Biochemist: The target is a phosphohydrolase from Bacilli, possibly a single domain of it. Its sequence is: MLGHNNIDWGGLGMQPDIICANGVFCADGKVLLTRESKNTAYYFPGGKVGVGETLTQTLQRELKEELSLVVSPDRFKWAFTHRGTAYNQPGKIVELNCFLVAGSGALKVDSEVYDYKWCRPDDSRIAEVVREALARYSWVVE

The starting design is a 74-residue minibinder: MTITVEAKITKIDLILDNGYYQIFEVEVKDGDEIIKFTVTNNQIEFLILGKIDYLFTIKKTKDGYKLTKLKELN

Predicted structure:
């Protein structure tokens, strides 16, 4: 993503079309990602913010649903917020609110969201918006 | 009061969140002085911890110090 050198917030900001809360699990220079099938791209675990939910409430719910992980919200530490093109929705902007999840190295996943992988950040099967985030905020996997 | 600060970002904390709107507290170090101000979710995507020298323009309001302008320095 290219930013401006000079930014003045005197006007109204643009809102994303989709707002997500996402978990970043790091181990050995890799990040835990999920996908819906072998024909789709890998994404951060997480999902759309629910009506009336905070970001951490959303993330807690989504980790239970996707990975069968019950994680206390005090294990979430906001890391970055990234906006980019929503997958398969040209012209739509997704906002990824990404939290580092402490204690990620010994996770056991038992869910119907089957396909997960500890990916190197440059893996070509990672969705473009996620790869952009990992490149821009590379400190999170270091 | 409006101040300008040339610094790298040393810390960012999420301090308010209702799912669609967030406020973050940003901390920078200007010499020996620690300066704190708040930003919103629309501002935060431009702020990278640690790596970039910024020129911040910060305005004191009745709700605290707020970021109004940002310039990346190289």
């Amino acid at each position: 993503m290219l930013g401006h050198n000079n930014i003045d917030w005197g006007g109204l900001g643009m809102q994303p079309d989709i707002i997500c809360a996402n978990g970043v699990f790091c181990a050995d220079g890799k990040v835990l990602l999920t996908r819906e099938s072998k024909n789709t791209a890998y994404y951060f675990p997480g999902g759309k913010v629910g009506v009336g939910e905070t970001l951490t409430q959303t993330l807690q719910r989504e980790l239970k649903e996707e990975l069968s992980l019950v994680v206390s919200p005090d294990r979430f530490k906001w890391a970055f917020t990234h906006r980019g093109t929503a997958y398969n929705q040209p012209g739509k902007i997704v906002e990824l609110n990404c939290f580092l999840v402490a204690g990620s190295g010994a996770l056991k996943v038992d869910s119907e969201v089957y396909d997960y992988k500890w990916c190197r950040p440059d893996d070509s099967r990672i969705a473009e918006v996620v790869r952009e985030a990992l490149a821009r905020y590379s400190w999170v996997v270091e | 009061m409006t101040i300008t600060v040339e610094a790298k970002i040393t810390k960012i904390d999420l301090i308010l969140d209702n799912g669609y709107y967030q406020i973050f507290e940003v901390e920078v170090k200007d010499g020996d002085e620690i300066i704190k101000f708040t930003v919103t979710n629309n501002q935060i995507e431009f702020l990278i911890l640690g790596k970039i020298d910024y020129l911040f323009t910060i305005k004191k309001t009745k709700d605290g110090y707020k970021l109004t302008k940002l310039k990346e320095l190289n």

Where does it sit?

Structural biologist: Across the target's N-terminal loop around Trp9, strands carrying Trp78 and Arg83, and helical patches around Leu55 and Arg136. All structures and binding outcomes here are computed predictions, not measurements.

Biochemist: If you try Asn18His/Leu70Gln in the binder, what do you anticipate?

Structural biologist: Essentially no change in predicted binding, so the starting design remains the current lead. Loop position 18 only grazes the target either way. On the binder's last strand, Gln70 still touches target Trp9 but loses leucine's packing and backbone hydrogen bond with Ile7. New contacts elsewhere may compensate.

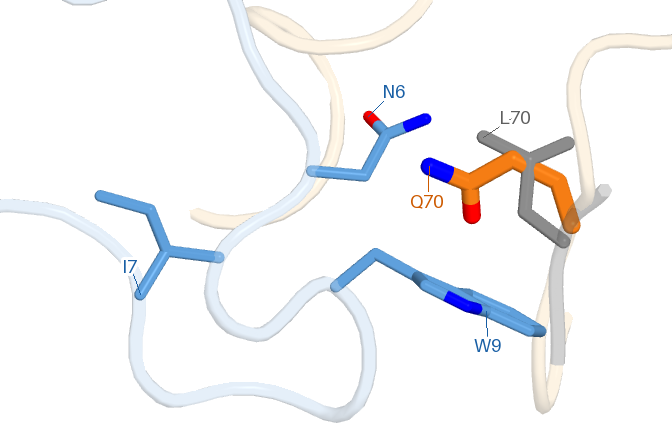
Leu70Gln beside target Asn6, Ile7 and Trp9, with the old side chain gray, the new one orange and target residues blue. Each close-up shows one of several predicted models, with close polar atoms joined by dashes; a bond that most other predictions lack is treated as absent in the text.

Biochemist: Does Asp17Gln make this a weaker binder?

Structural biologist: Yes, far weaker in the prediction. Asp17, on the second strand, rests against target Thr54 and Leu55 and hydrogen-bonds to the Leu55 backbone. The variant has no reliable placement, perhaps because the longer, neutral glutamine cannot reproduce that fit.

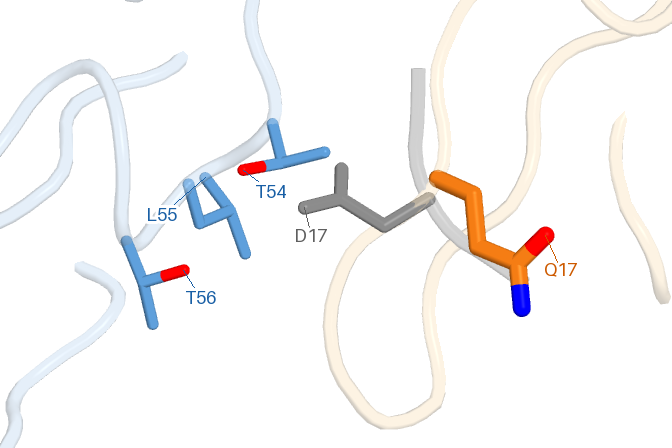
Asp17Gln with target Thr54, Leu55 and Thr56.

Biochemist: Tell me whether Ile12Lys gains or loses affinity.

Structural biologist: It loses a great deal of predicted affinity. Ile12, on the same strand, lies against target Trp78, and with lysine no convincing complex forms. A charged side chain is probably a poor replacement for that compact hydrophobic cover.

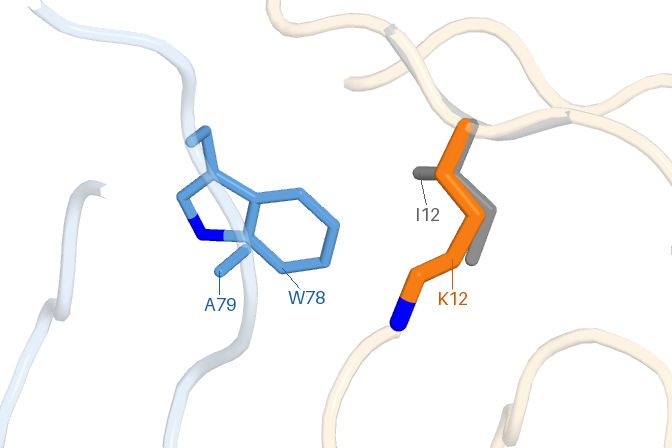
Ile12Lys overlaid on the earlier pose, near target Trp78 and Ala79.

Biochemist: What would you expect from Tyr20Phe/Ile48Val?

Structural biologist: A steep decline in modelled binding. Both are loop residues: Tyr20 meets target Ile19 and Val49, while Ile48 meets Arg136 and Tyr137. Removing a hydroxyl from one and a carbon from the other leaves the docking uncertain, and either could be responsible.

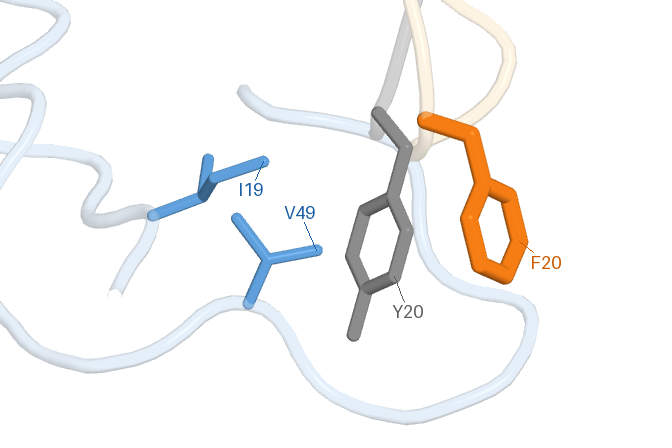
Tyr20Phe overlaid on the earlier pose, near target Ile19 and Val49.

Biochemist: Does Phe24Gly weaken binding?

Structural biologist: Yes, it is predicted to be much weaker. Phe24, on the third strand, presses against target Trp78, and the variant finds no dependable position. Glycine removes the aromatic surface and may also loosen the strand.

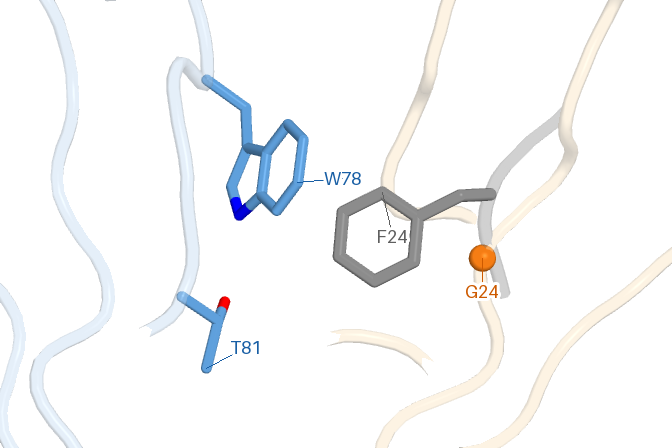
Phe24Gly with target Trp78 and Thr81.

Biochemist: Does Gln43Asn/Lys51Gln gain or lose affinity?

Structural biologist: It is computed to lose heavily. Gln43, in the binder's helix, touches target Trp9, and loop residue Lys51 hydrogen-bonds to target Ser138. The variant cannot be placed with confidence. Shorter reach at either position, or the lost charge, might explain that.

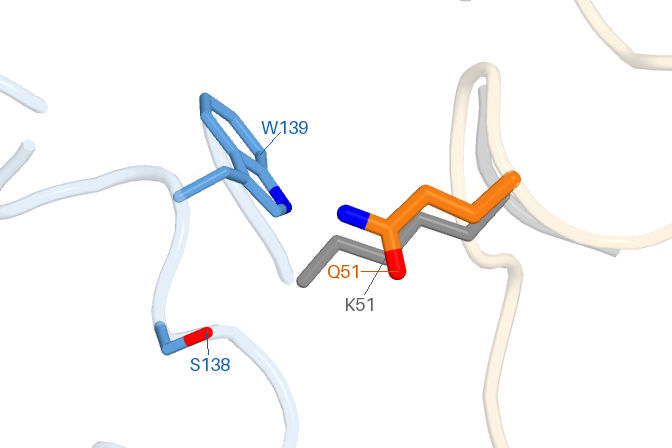
Lys51Gln overlaid on the earlier pose, near target Ser138 and Trp139.

Biochemist: If you try Leu14Met, what do you anticipate?

Structural biologist: A predicted improvement, and it becomes the current lead. From the second strand, Leu14 contacts target Phe99, whereas methionine reaches Leu55 and Trp78 as well. Its longer, flexible side chain seems to fill this hydrophobic patch more completely.

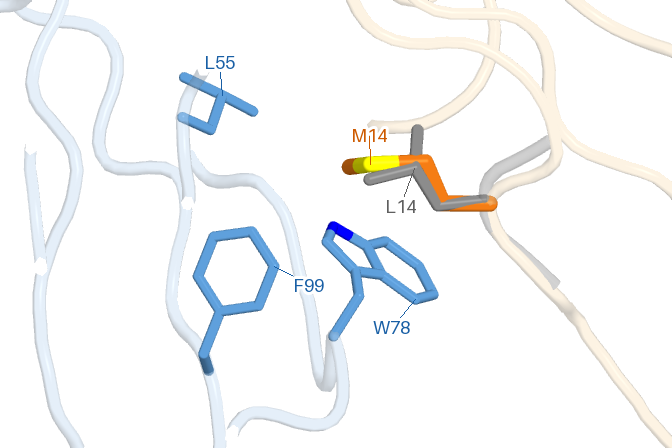
Leu14Met with target Leu55, Trp78 and Phe99.

Biochemist: Does Phe46Tyr make that lead weaker?

Structural biologist: No, predicted binding is about the same, and Phe46 stays. Either ring extends from the helix to target Ile7 and Trp9, so the hydroxyl appears to be tolerated without adding anything.

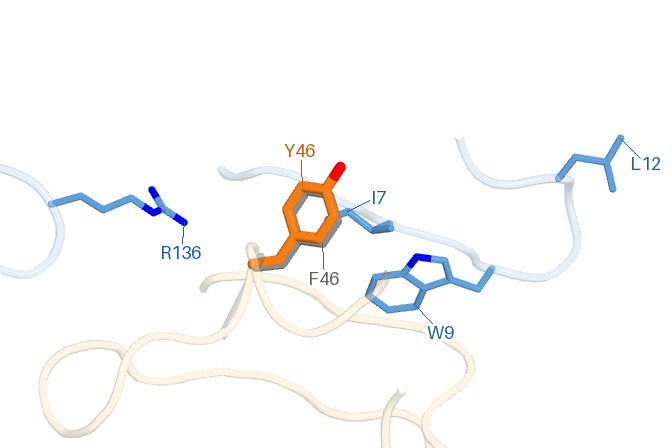
Phe46Tyr with target Ile7, Trp9, Leu12 and Arg136.

Biochemist: Tell me whether Leu70Ala/Glu72Leu gains or loses affinity.

Structural biologist: It loses predicted affinity. Both strand positions keep their backbone hydrogen bonds, and Leu72 adds packing against target Asn5. However, Ala70 no longer packs against target Ile7, and binder Ile48 loses target Arg136. The Leu70Gln variant gives up Ile7 at no overall cost, so that loss alone is a doubtful explanation.

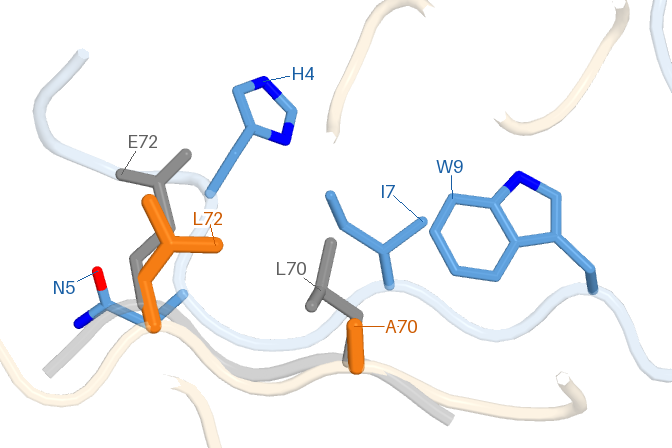
Leu70Ala/Glu72Leu with target His4, Asn5, Ile7 and Trp9.

Biochemist: What outcome would you expect for Lys71Gln?

Structural biologist: Essentially no computed change, so it is not kept. Lys71, on the last strand, touches target Asn5 and Asn6, and glutamine retains only Asn6. Neither the charge nor the extra contact seems to matter much.

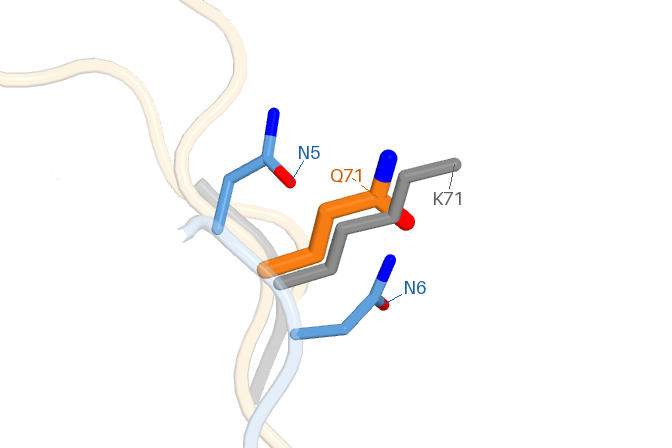
Lys71Gln with target Asn5 and Asn6.

Biochemist: Is Ile44Gln/Leu70Phe a weaker binder?

Structural biologist: Yes, far weaker by prediction. Helix residue Ile44 contacts target Trp78 and Thr81, while the polar glutamine keeps only Trp78. Phe70 touches target Ile7 but loses the backbone bond to it, and target Trp9 loses its contacts with binder positions 46, 68 and 70. The bulky ring may displace the target's N-terminal loop, though this trial cannot separate the mutations.

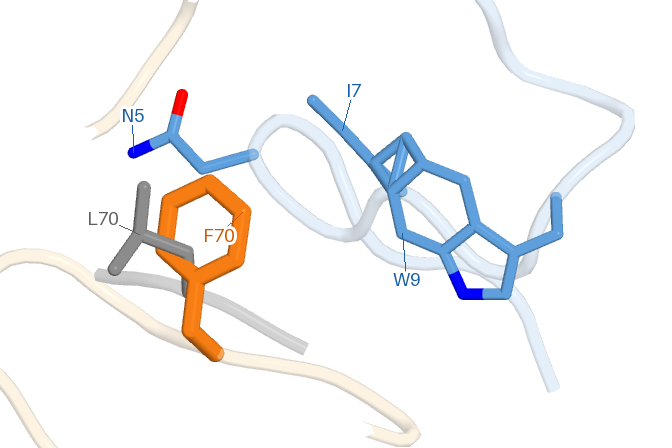
Leu70Phe with target Asn5, Ile7 and Trp9.

Biochemist: Does Asp17Ile/Gln43Ile gain or lose affinity?

Structural biologist: It loses sharply in the prediction, with no trustworthy binding arrangement. Isoleucine's side chain cannot replace the hydrogen bond from Asp17 to target Leu55, and its branching may suit target Trp9 less well than Gln43 does. Both could contribute.

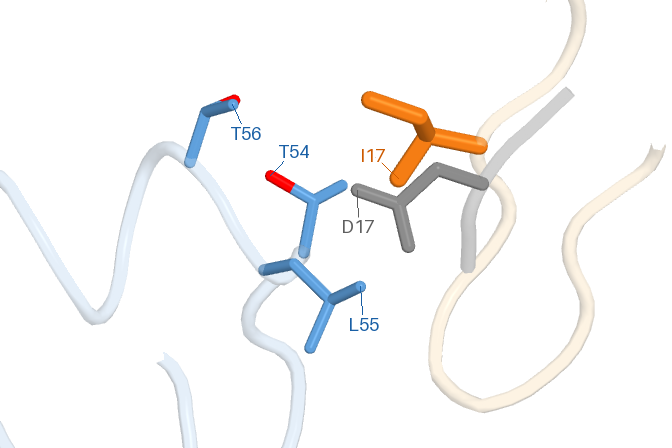
Asp17Ile with target Thr54, Leu55 and Thr56.

Biochemist: If you try Ile44Val/Glu45Pro, what do you anticipate?

Structural biologist: An improvement in modelled binding, and both join Met14 in the current lead. In the helix, Val44 preserves the contacts with target Trp78 and Thr81. Pro45 keeps glutamate's packing against target Arg83 and its backbone bond to Arg136, loses the one to Tyr137, and adds contact with Thr81. The backbone of binder Asn41 also gains a bond to Arg83. Together, the compact nonpolar side chains may seat the helix better.

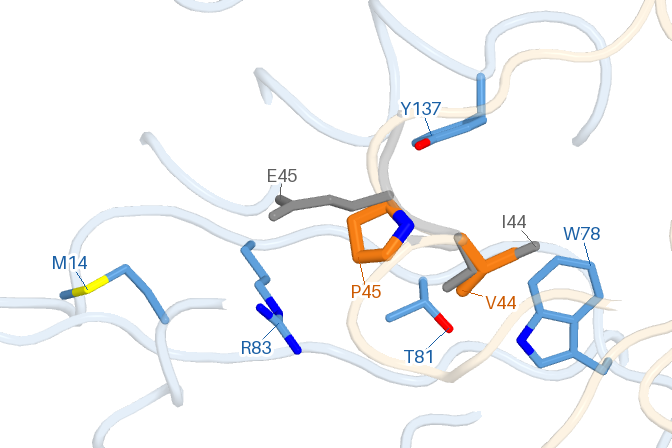
Ile44Val/Glu45Pro with target Trp78, Thr81, Arg83 and Tyr137.

Biochemist: Does Tyr20Thr/Pro45Leu weaken binding?

Structural biologist: No, it is predicted to strengthen it, and both are carried forward. Tyr20 has no consistent contact by this stage, whereas Thr20 meets target Ile19. Leu45 keeps proline's partners. Binder Phe46 gains target Leu12 and binder Ile48 gains Tyr137, although the binder's Asn41 and Thr68 give up backbone bonds and its Val44 leaves target Thr81. The added hydrophobic packing may outweigh those losses, but the credit belongs to the pair.

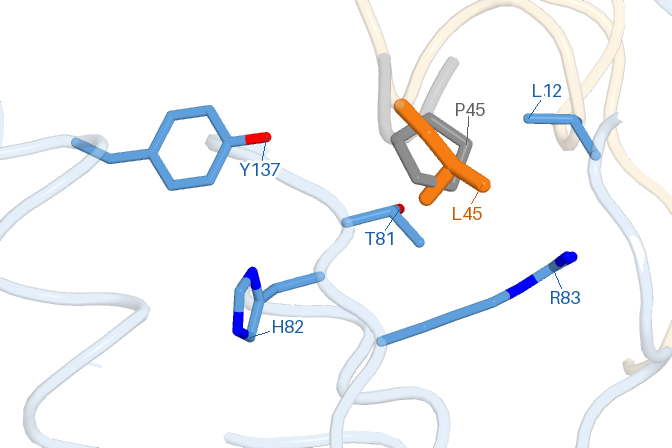
Pro45Leu with target Leu12, Thr81, Arg83 and Tyr137.

Biochemist: Tell me whether Gly19Phe gains or loses affinity.

Structural biologist: Predicted affinity falls a long way. Loop residue Gly19 only skims the target. Phenylalanine contacts target Gly52, Glu53 and Thr54, and binder Asp17 gains bonds to Thr56, but binder Thr20 loses Ile19. The added contacts do not explain the decline; possibly the loop needs glycine's small size or flexibility.

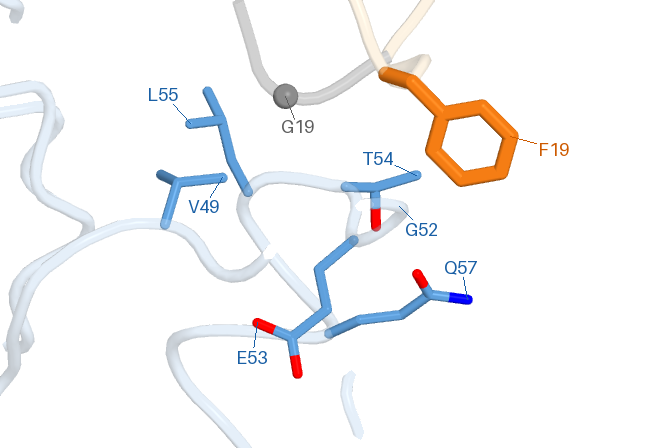
Gly19Phe with target Val49, Gly52, Glu53 and Thr54.

Biochemist: What would you expect from Asn42Leu/Leu45Pro?

Structural biologist: A large predicted decline. Helix residue Asn42 hydrogen-bonds to target Arg83, whereas leucine lies against Gly13 and Gln15. With proline back at 45, some earlier contacts return, while binder Phe46 loses target Leu12 and binder Ile48 loses Tyr137. Proline is compatible with an earlier lead, so I suspect the missing Asn42 bond, though that is not isolated.

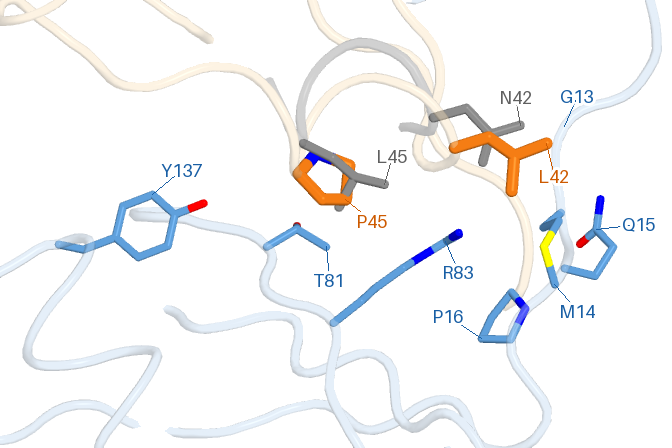
Asn42Leu/Leu45Pro with target Gly13, Gln15, Thr81 and Arg83.

Biochemist: Does Asp17Ser/Leu47Asp make a weaker binder?

Structural biologist: Yes, much weaker as modelled, with no well-defined complex. Serine may be too short to bond to target Leu55 as Asp17 does. Loop residue Leu47 only brushes target Tyr137, but a charge there could disturb the binder itself.

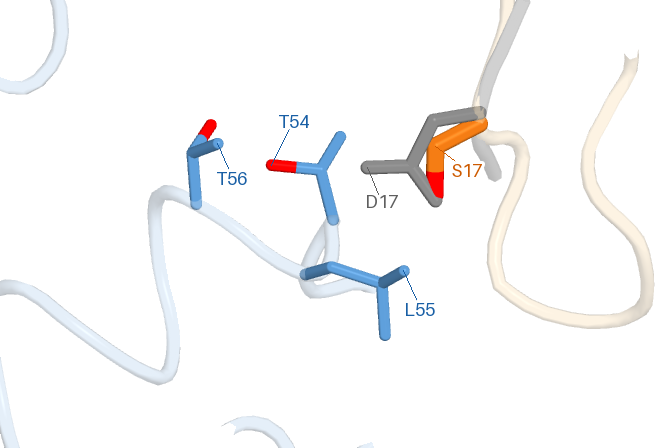
Asp17Ser overlaid on the earlier pose, near target Thr54, Leu55 and Thr56.

Biochemist: Does Phe24His/Ile48Leu gain or lose affinity?

Structural biologist: It is expected to lose a lot. The binder shifts, and neither new residue holds a steady contact: position 24 leaves target Trp78, and position 48 leaves Arg136 and Tyr137. Histidine's polarity and leucine's different shape could each contribute.

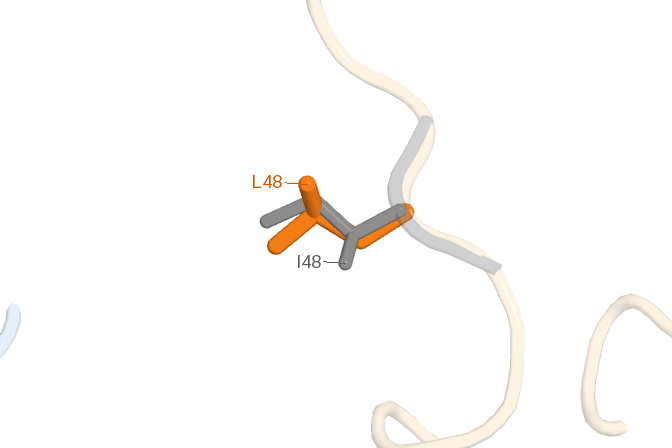
Ile48Leu, with the old binder overlaid on the new pose and no target residue near enough to draw.

Biochemist: And if you try Ile48Leu alone?

Structural biologist: A large decline in predicted binding. Leucine keeps target Tyr137 but loses Arg136, and binder Phe46 loses target Leu12. Since leucine and isoleucine are isomers, the position of the branch probably matters here.

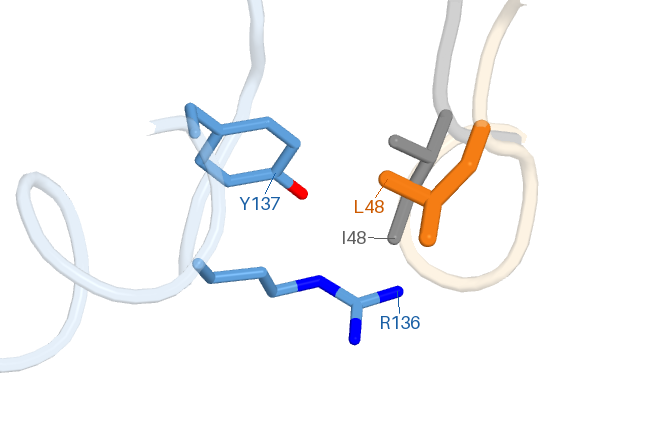
Ile48Leu with target Arg136 and Tyr137.

Biochemist: Which design is best overall?

Structural biologist: The one carrying Leu14Met/Tyr20Thr/Ile44Val/Glu45Leu, predicted to bind far better than the start, with a confidently modelled interface. Its sequence is: MTITVEAKITKIDMILDNGTYQIFEVEVKDGDEIIKFTVTNNQVLFLILGKIDYLFTIKKTKDGYKLTKLKELN

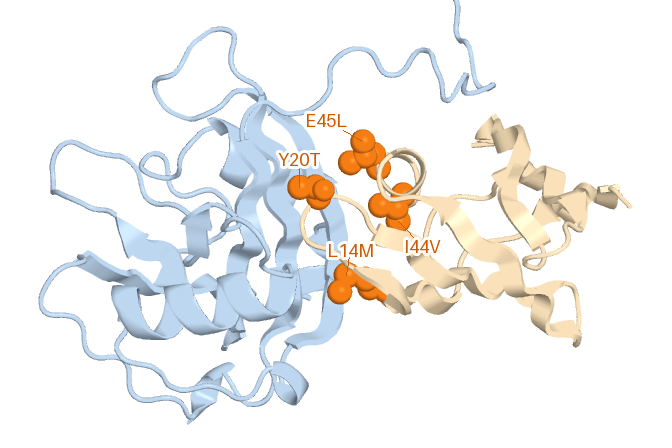
The final complex, with the target pale blue, the binder pale orange and side chains that differ from the start as orange spheres.

Biochemist: So what does this target want from a binder?

Structural biologist: The predictions favor hydrophobic cover for target Trp78, supplied by binder Ile12, Met14, Phe24 and Val44, with methionine also reaching target Phe99. They favor isoleucine at 48 against target Arg136 and Tyr137. Nonpolar Leu45 beside target Thr81 and Arg83, and small Thr20 beside target Ile19, also look useful, though like Val44 they are supported only by paired mutations.

Among polar contacts, they favor keeping binder Asp17 at the target's Leu55 backbone, and probably Asn42 at target Arg83. Along the target's N-terminal loop there is some freedom: binder position 46 accepts phenylalanine or tyrosine, and 70 and 71 appear to tolerate glutamine.

They argue against lysine at 12, glycine at 24, a bulky ring at 19, leucine at 48 and replacing Asp17. At this site, a side chain's shape appears to matter as much as its hydrophobicity.